User: A tryptophan lies amid the aromatic and charged side chains of this site on ethanolamine-phosphate cytidylyltransferase from Pseudomonadota.

The target is: MGEAEPAQPVWIYVDVVCDLFHHGHVEFFRRARALGDRLVVGLVSDADVASYKPPPILSFAERRAVLQSCRHVDRVLDTPAPLHCTRAFLDQIGAHYVCHGDDMSEEHLLFWYGDLARTGGLRKVPYTTTISSREIVSRVVQRYMAGTLREG

The starting 73-residue minibinder is: SSFLSEESNRRIESLLDPENREAFRALVERSKHRPFPFITHKDINENLPDLDPEARMKVFDILDEEADRSGPV

Structure prediction before any mutation:
């Protein structure tokens, strides 16, 4: 076996909101990265998040800064993630696969990733967590309504 | 097809009076033809402007629950 042709690293791409960063995000990144050699992350803009759910609590800049410090993230895109990840986009950024959690319905996967699903460019990893941004907000609201938010 | 699950649709409709239910059904039908066929808080505010505040918050809770499963995390 010669030394002349080291294999090129396999890059995995994920697009995320990553509001109120929690251990579910960390585990997702770890699993996604393990599908290849490197992980590149695209952060969804506030405007694009608003097309399907409430706006993030944290700003784009705040969310990006957390991602840049995450051990499992090798690169964060300089520009916001596109709403539809295509083969052409993956080629542009040098990524081989897009990855998503296995909790999304097939219909939604086809909406976000359709062409890549047909051409073998989509990968799935387990994404099951007891925490979410919505659950964190719910806990804060419950404490506020009960008059216990500021106790301690 | 609609991105709102049939269960979430039924739960939302159960919270609405007849006039708001009609408006909601029209919104759902129009959403199927949009580039992003998701129903958002903004859609509810614009299309059901007179919805009772308590019912509005319950509709938002159902939509938020649906959104947790519908896009990038």
């Amino acid at each position: 076996m010669g030394e002349a042709e080291p294999a090129q690293p396999v890059w995995i791409y994920v697009d995320v909101v990553c509001d109120l960063f929690h251990h579910g995000h960390v585990e997702f990144f770890r699993r996604a990265r393990a599908l290849g050699d490197r992980l590149v992350v695209g952060l969804v803009s506030d405007a694009d998040v608003a097309s399907y759910k409430p706006p993030p609590i944290l700003s784009f800049a705040e969310r990006r800064a957390v991602l840049q410090s995450c051990r499992h993230v090798d690169r964060v895109l300089d520009t916001p993630a596109p709403l539809h990840c295509t083969r052409a986009f993956l080629d542009q950024i040098g990524a081989h696969y897009v990855c998503h959690g296995d909790d999304m319905s097939e219909e939604h996967l086809l909406f976000w990733y359709g062409d890549l699903a047909r051409t073998g460019g989509l990968r799935k990893v387990p994404y099951t967590t007891t925490i979410s941004s919505r659950e964190i907000v719910s806990r804060v609201v419950q404490r506020y309504m009960a008059g216990t938010l500021r106790e301690g | 097809s609609s991105f709102l699950s049939e269960e979430s649709n039924r739960r939302i409709e159960s919270l609405l009076d007849p006039e708001n239910r009609e408006a909601f059904r029209a919104l759902v039908e129009r959403s199927k033809h949009r580039p992003f066929p998701f129903i958002t808080h903004k859609d509810i505010n614009e299309n059901l402007p007179d919805l009772d505040p308590e019912a509005r918050m319950k509709v938002f809770d159902i939509l938020d629950e649906e959104a947790d499963r519908s896009g990038p995390v």

How does it sit?

Model: The binder's phenylalanines lie against the target's Phe111 and Trp112, its fourth helix passes target Lys53 and Arg134, and its tail reaches target Asp15. All structures and effects on binding here come from computation, with no experiment behind them. Mutated residues are always the binder's, and the partners they touch are the target's.

User: What about Phe36 to Tyr with Pro72 to His? Loop residue Phe36 touches Leu83 and Phe111, while Pro72, in the tail, nestles among Asp15, Val16, Val44, Tyr52 and Trp112.

Model: Predicted stability is essentially unchanged, so the start remains the incumbent, the design to beat. Tyr36 hydrogen-bonds to His84, and His72 to Tyr52 and the Leu83 backbone. These bonds may only repay the cost of taking polar groups out of water.

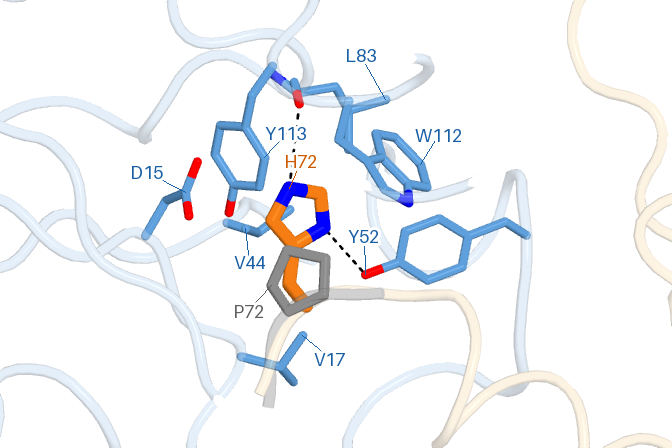
Pro72 to His near Asp15, Tyr52 and Trp112, with the old side chain gray, the new orange and target residues blue. In every panel, a dashed line is a polar contact in that particular model; only those that persist from model to model count as bonds in the text.

User: And Pro72 to Lys with Asp64 to Trp? Asp64, on the fourth helix, touches Pro54 and Arg134.

Model: This variant is predicted to stabilize the complex and becomes the incumbent. Lys72 forms a salt bridge with Asp15 while lying against Leu83 and Trp112, and Trp64 extends its contacts to Ser133 and Val137. Charge pairing and broader nonpolar coverage could both contribute.

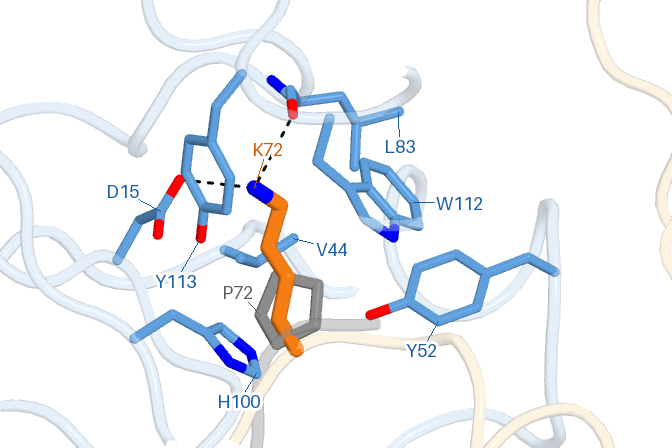
Pro72 to Lys near Asp15, Leu83 and Trp112.

User: On that helix, Asp61 now forms a salt bridge with Arg134, and Glu65 rests against it. What do Asp61 to Asn and Glu65 to Arg do?

Model: The complex is predicted to be about as stable, and the incumbent stays. Asn61 hardly reaches Arg134, and Arg65 brings a like charge close, but binder Asp68 takes up a salt bridge with it, perhaps compensating.

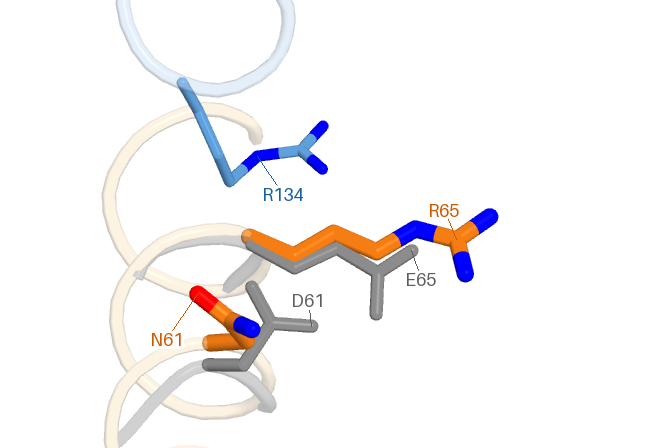
Glu65 to Arg and Asp61 to Asn beside Arg134.

User: How about Phe3 to Asn with Phe36 to Tyr? Phe3, in the first loop, touches His108 and Phe111; Phe36 touches Ser51, Tyr52, Leu83, Phe111 and Trp112.

Model: They are predicted to destabilize the complex and are dropped. Asn3 hydrogen-bonds to His108 but leaves Phe111, while Tyr36 shifts toward His84, away from Tyr52 and Trp112. Thinner aromatic packing is a plausible cause.

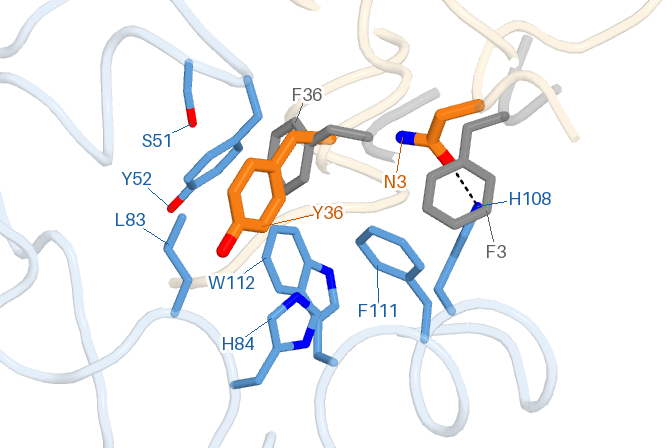
Phe36 to Tyr and Phe3 to Asn around Tyr52, His108 and Phe111.

User: Ser70 ends the fourth helix, touching His108, and the terminal Val73 lies against Val16, Phe28 and Tyr127. What of Ser70 to Glu with Val73 to Ile?

Model: Together they are predicted to stabilize the complex, giving a new incumbent. Glu70 hydrogen-bonds to His108 and to Ser105's side chain and backbone. Ile73 adds contact with His100 and a backbone bond to Val17. Longer reach probably helps, with a carboxylate meeting polar groups and a hydrocarbon filling a mostly nonpolar recess.

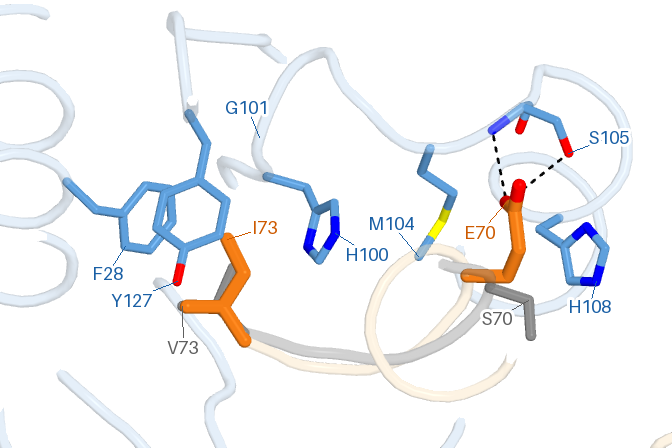
Val73 to Ile and Ser70 to Glu with Phe28, His100, Ser105 and His108.

User: Next, Trp64 to Phe and Lys72 to Ile? Trp64 covers Pro54, Arg134 and Val137; Lys72 pairs with Asp15 and hydrogen-bonds to Tyr113.

Model: The variant is predicted to destabilize the complex severely and is set aside. No reliable pose emerges, so its contacts are unknown. Isoleucine cannot pair with Asp15 and phenylalanine offers less surface, so either might be responsible.

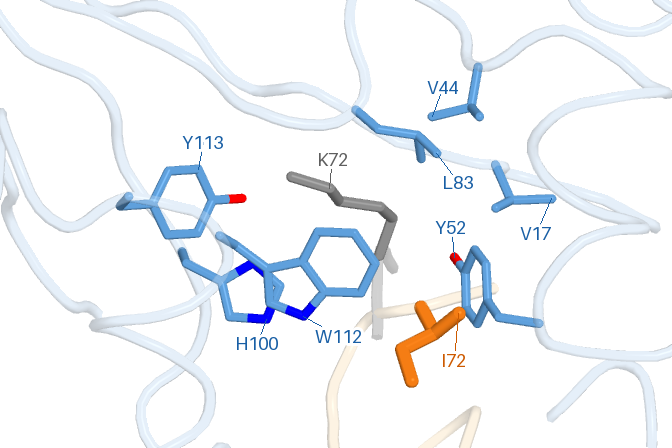
Lys72 to Ile, laid onto the incumbent's pose, near Val44, Tyr52 and Trp112.

User: What if Lys72 to Met accompanies Asp68 to Glu? Helical Asp68 currently forms a salt bridge with Lys53.

Model: Strong destabilization is predicted, again with an uncertain binding mode, and the incumbent holds. Glutamate preserves the charge at 68, whereas methionine mimics lysine's shape without its charge. That casts suspicion on position 72 without proving it.

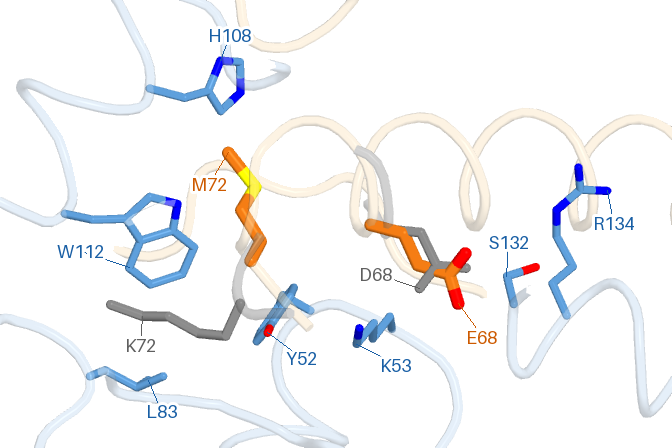
Lys72 to Met and Asp68 to Glu, laid onto the incumbent's pose, near Lys53 and Trp112.

User: And Lys72 to Arg with Glu65 to Phe? Here Glu65 forms a salt bridge with Arg134.

Model: This pair is predicted to destabilize the complex greatly and is not kept. Arg72 still pairs with Asp15 but loses Val16, Val44 and Tyr113. Phe65 touches Arg134 without a salt bridge, and binder Glu70 lets go of Ser105. Arginine's broad tip may fit poorly, though the mutation at 65 could also matter.

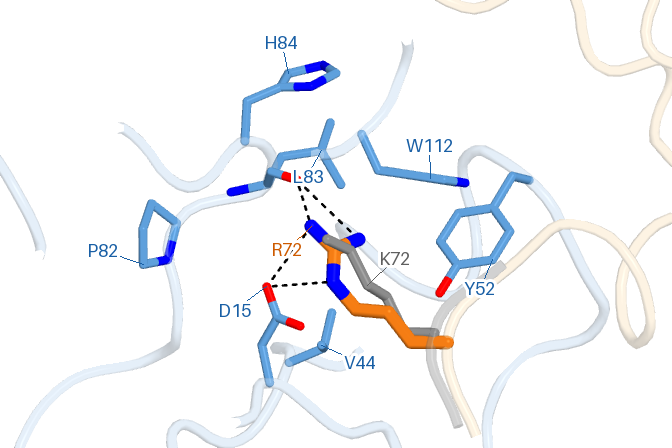
Lys72 to Arg near Asp15, Val44 and Trp112.

User: In the loops, Phe3 touches Glu107, His108 and Phe111, while Pro35 only grazes Phe111. What follows from Phe3 to Leu and Pro35 to Asn?

Model: The variant is predicted to stabilize the complex and takes over as incumbent. Leu3 just brushes His108, and Asn35 likewise Phe111, so their own contacts don't explain the gain. Binder Pro37 now rests on His108 and hydrogen-bonds to it through the backbone, suggesting that the loop settles differently.

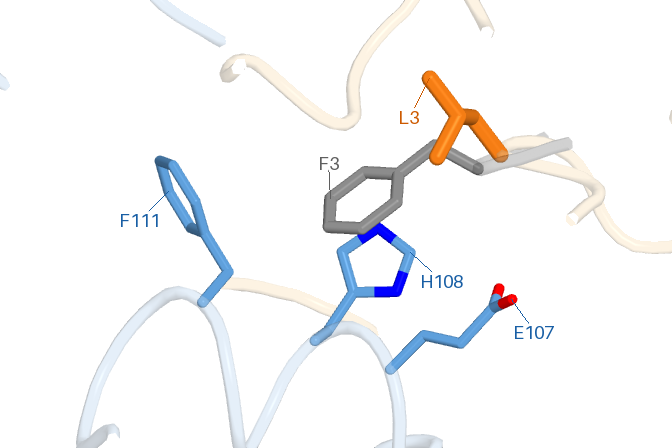
Phe3 to Leu beside Glu107, His108 and Phe111.

User: What about Asp61 to Glu and Lys72 to Trp, whose current side chains pair with Arg134 and Asp15, respectively?

Model: They are predicted to destabilize the complex sharply, leaving no trustworthy pose, and neither carries forward. Position 61 stays acidic, so the likelier problem is a bulky, neutral ring replacing lysine's slender, charged chain.

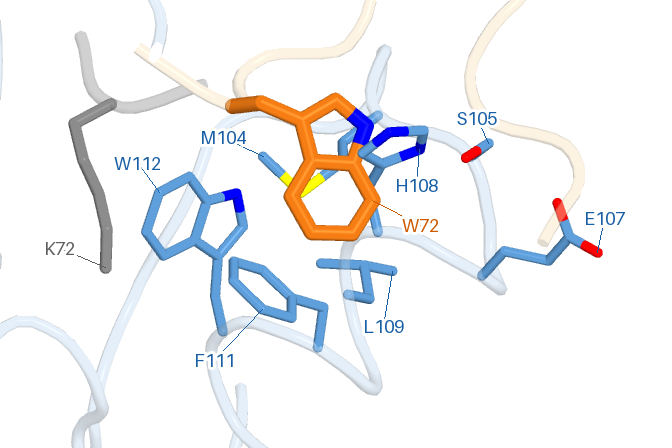
Lys72 to Trp, laid onto the incumbent's pose, near His108, Phe111 and Trp112.

User: Then Glu65 to Trp with Asp68 to Gln? Glu65 leans on Arg134, and Asp68 pairs with Lys53.

Model: A large loss of stability is predicted, and the incumbent stands. The pose is too uncertain to read, but removing acids beside these basic residues may weaken attraction, and tryptophan may crowd the helix face.

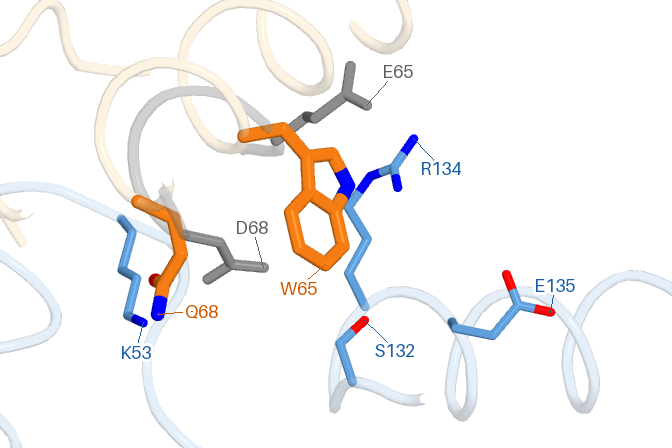
Glu65 to Trp and Asp68 to Gln, laid onto the incumbent's pose, near Lys53 and Arg134.

User: Phe36 now rests on Tyr52, and Glu70 hydrogen-bonds to Ser105 and His108. How do Phe36 to Asn and Glu70 to Leu fare?

Model: They are predicted to destabilize the complex markedly and are discarded. Asn36 trades Tyr52 for a bond to the Ser51 backbone. Leu70 touches His108 but makes no side-chain hydrogen bonds, and binder Pro37 and Phe38 lose His108. Both the aromatic contact and the polar network may count.

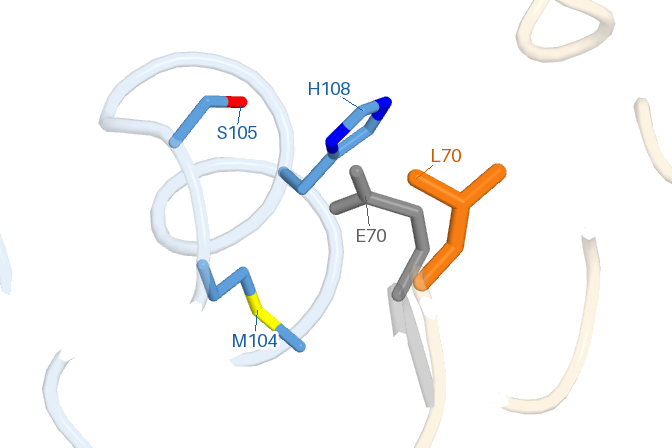
Glu70 to Leu beside Met104, Ser105 and His108.

User: What about Gly71 to Asp with Lys72 to Ile? In the tail, Gly71's backbone bonds to His100, and Lys72 pairs with Asp15.

Model: The prediction is a heavily destabilized complex with no dependable pose, so the incumbent remains. Besides removing the positive charge, this variant adds an acid near Asp15 and sacrifices glycine's flexibility, any of which could hurt.

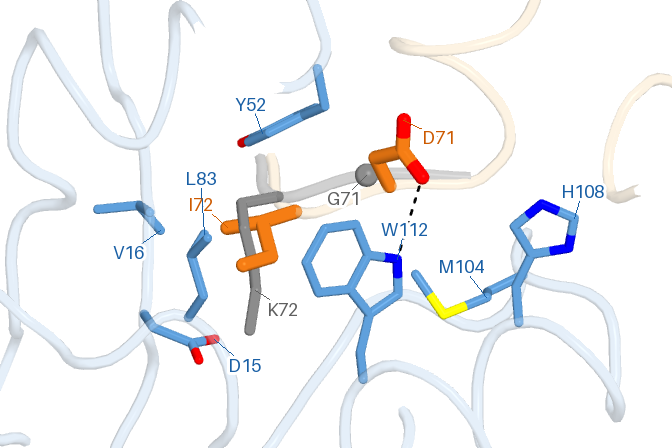
Lys72 to Ile and Gly71 to Asp near Asp15, Met104 and Trp112.

User: And Lys72 to Leu with Arg69 to Asn? Helical Arg69 only skims Asp103 and Met104.

Model: This variant is predicted to destabilize the complex considerably and is not adopted. Asn69 stays peripheral. Leu72 touches Asp15 and Trp112 but loses the salt bridge and the Tyr113 bond, suggesting that nonpolar packing cannot replace lysine's amino group.

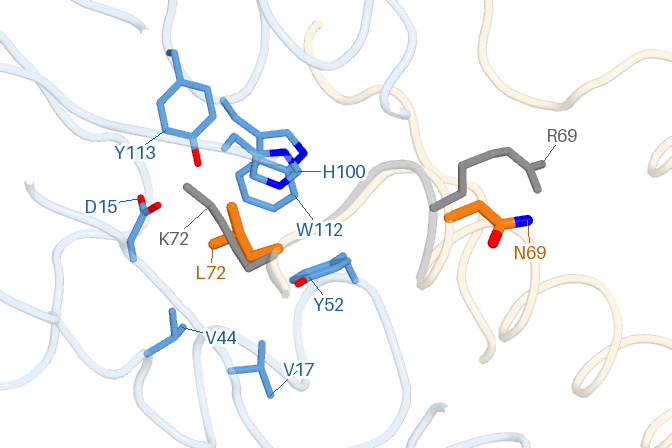
Lys72 to Leu and Arg69 to Asn with Asp15, Trp112 and Tyr113.

User: What happens when Glu70 to Leu, at the Ser105 and His108 contact, comes with Ser2 to Asp? Ser2, in the first loop, scarcely reaches Glu107.

Model: Predicted stability falls steeply, and both are dropped. Asp2 remains marginal, while Leu70 again lacks the side-chain hydrogen bonds, and binder Lys72 loses Tyr113. Similar outcomes with different accompanying mutations point toward position 70.

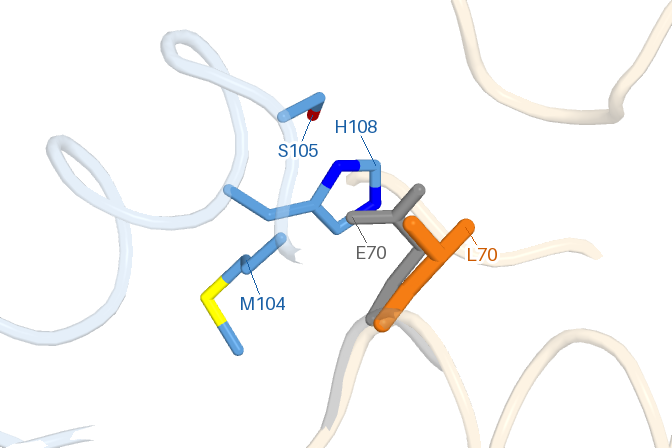
Glu70 to Leu near Ser105 and His108.

User: How about Glu65 to Asp and Ala67 to Leu? Glu65 touches Arg134, and helical Ala67 tucks against Tyr52 and Lys53.

Model: The pair is predicted to destabilize the complex substantially, leaving the incumbent in place. Asp65 gains a salt bridge with Arg134, but Leu67 loses Lys53, binder Phe38 loses Tyr52, and binder Pro37 loses His108. The larger leucine may push the neighboring loop aside.

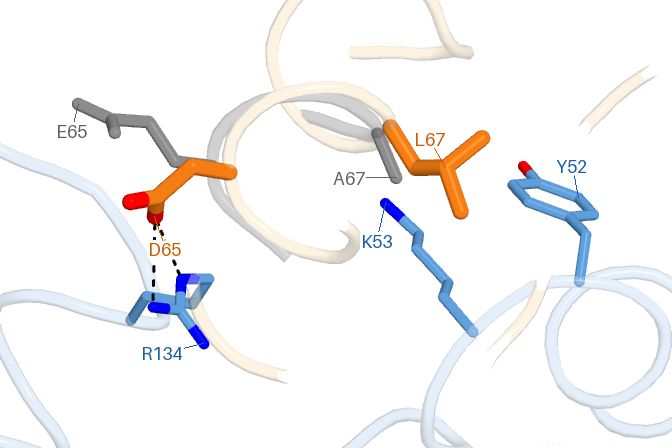
Ala67 to Leu and Glu65 to Asp with Tyr52, Lys53 and Arg134.

User: And Pro37 to Ser with Glu65 to Val? Pro37 lies on His108 and Phe111, and Glu65 on Arg134.

Model: These are predicted to destabilize the complex strongly and are not retained. Ser37 makes only faint contact and loses the backbone bond to His108, while Val65 still touches Arg134. Proline may brace the loop, and valine generally suits helices poorly.

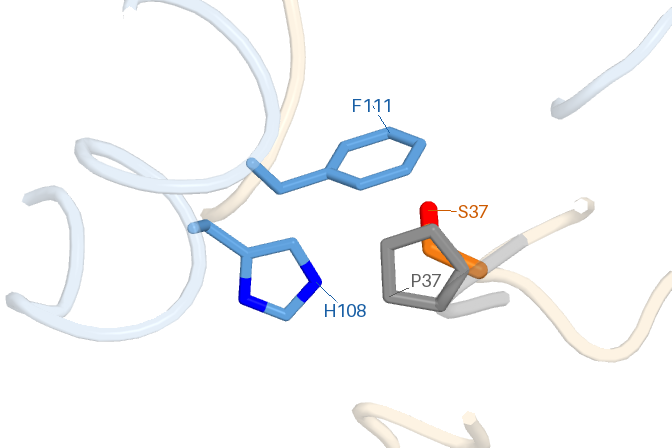
Pro37 to Ser beside His108 and Phe111.

User: Which design comes out best, and what does this target want?

Model: The best combines Phe3 to Leu, Pro35 to Asn, Asp64 to Trp, Ser70 to Glu, Pro72 to Lys and Val73 to Ile. It is predicted to form a far more stable complex than the start, with a confidently modelled interface.

Its sequence is: SSLLSEESNRRIESLLDPENREAFRALVERSKHRNFPFITHKDINENLPDLDPEARMKVFDILWEEADREGKI

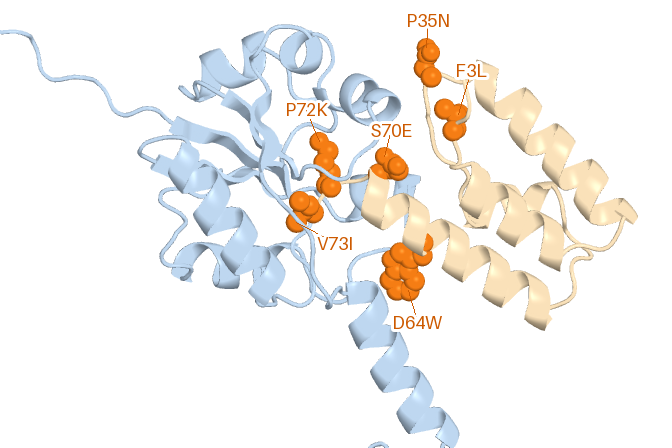
The final complex, target pale blue and binder pale orange, with side chains that differ from the start as orange spheres.

Because mutations come in pairs, individual roles are inferred. The predictions favor a binder tail with lysine at 72 reaching target Asp15, glutamate at 70 bonding to target Ser105 and His108, flexible glycine between them, and isoleucine at 73 against target Phe28 and Tyr127. On the helix, they favor tryptophan at 64 over target Pro54 and Val137, small alanine at 67, and aspartate at 68 facing target Lys53; the acid at 61 appears more dispensable. In the loop, they favor Phe36, Pro37 and Phe38 against the target's aromatic patch. They argue against nonpolar residues or arginine at 72, leucine at 70, extra bulk at 67, and small polar replacements at 36 and 37.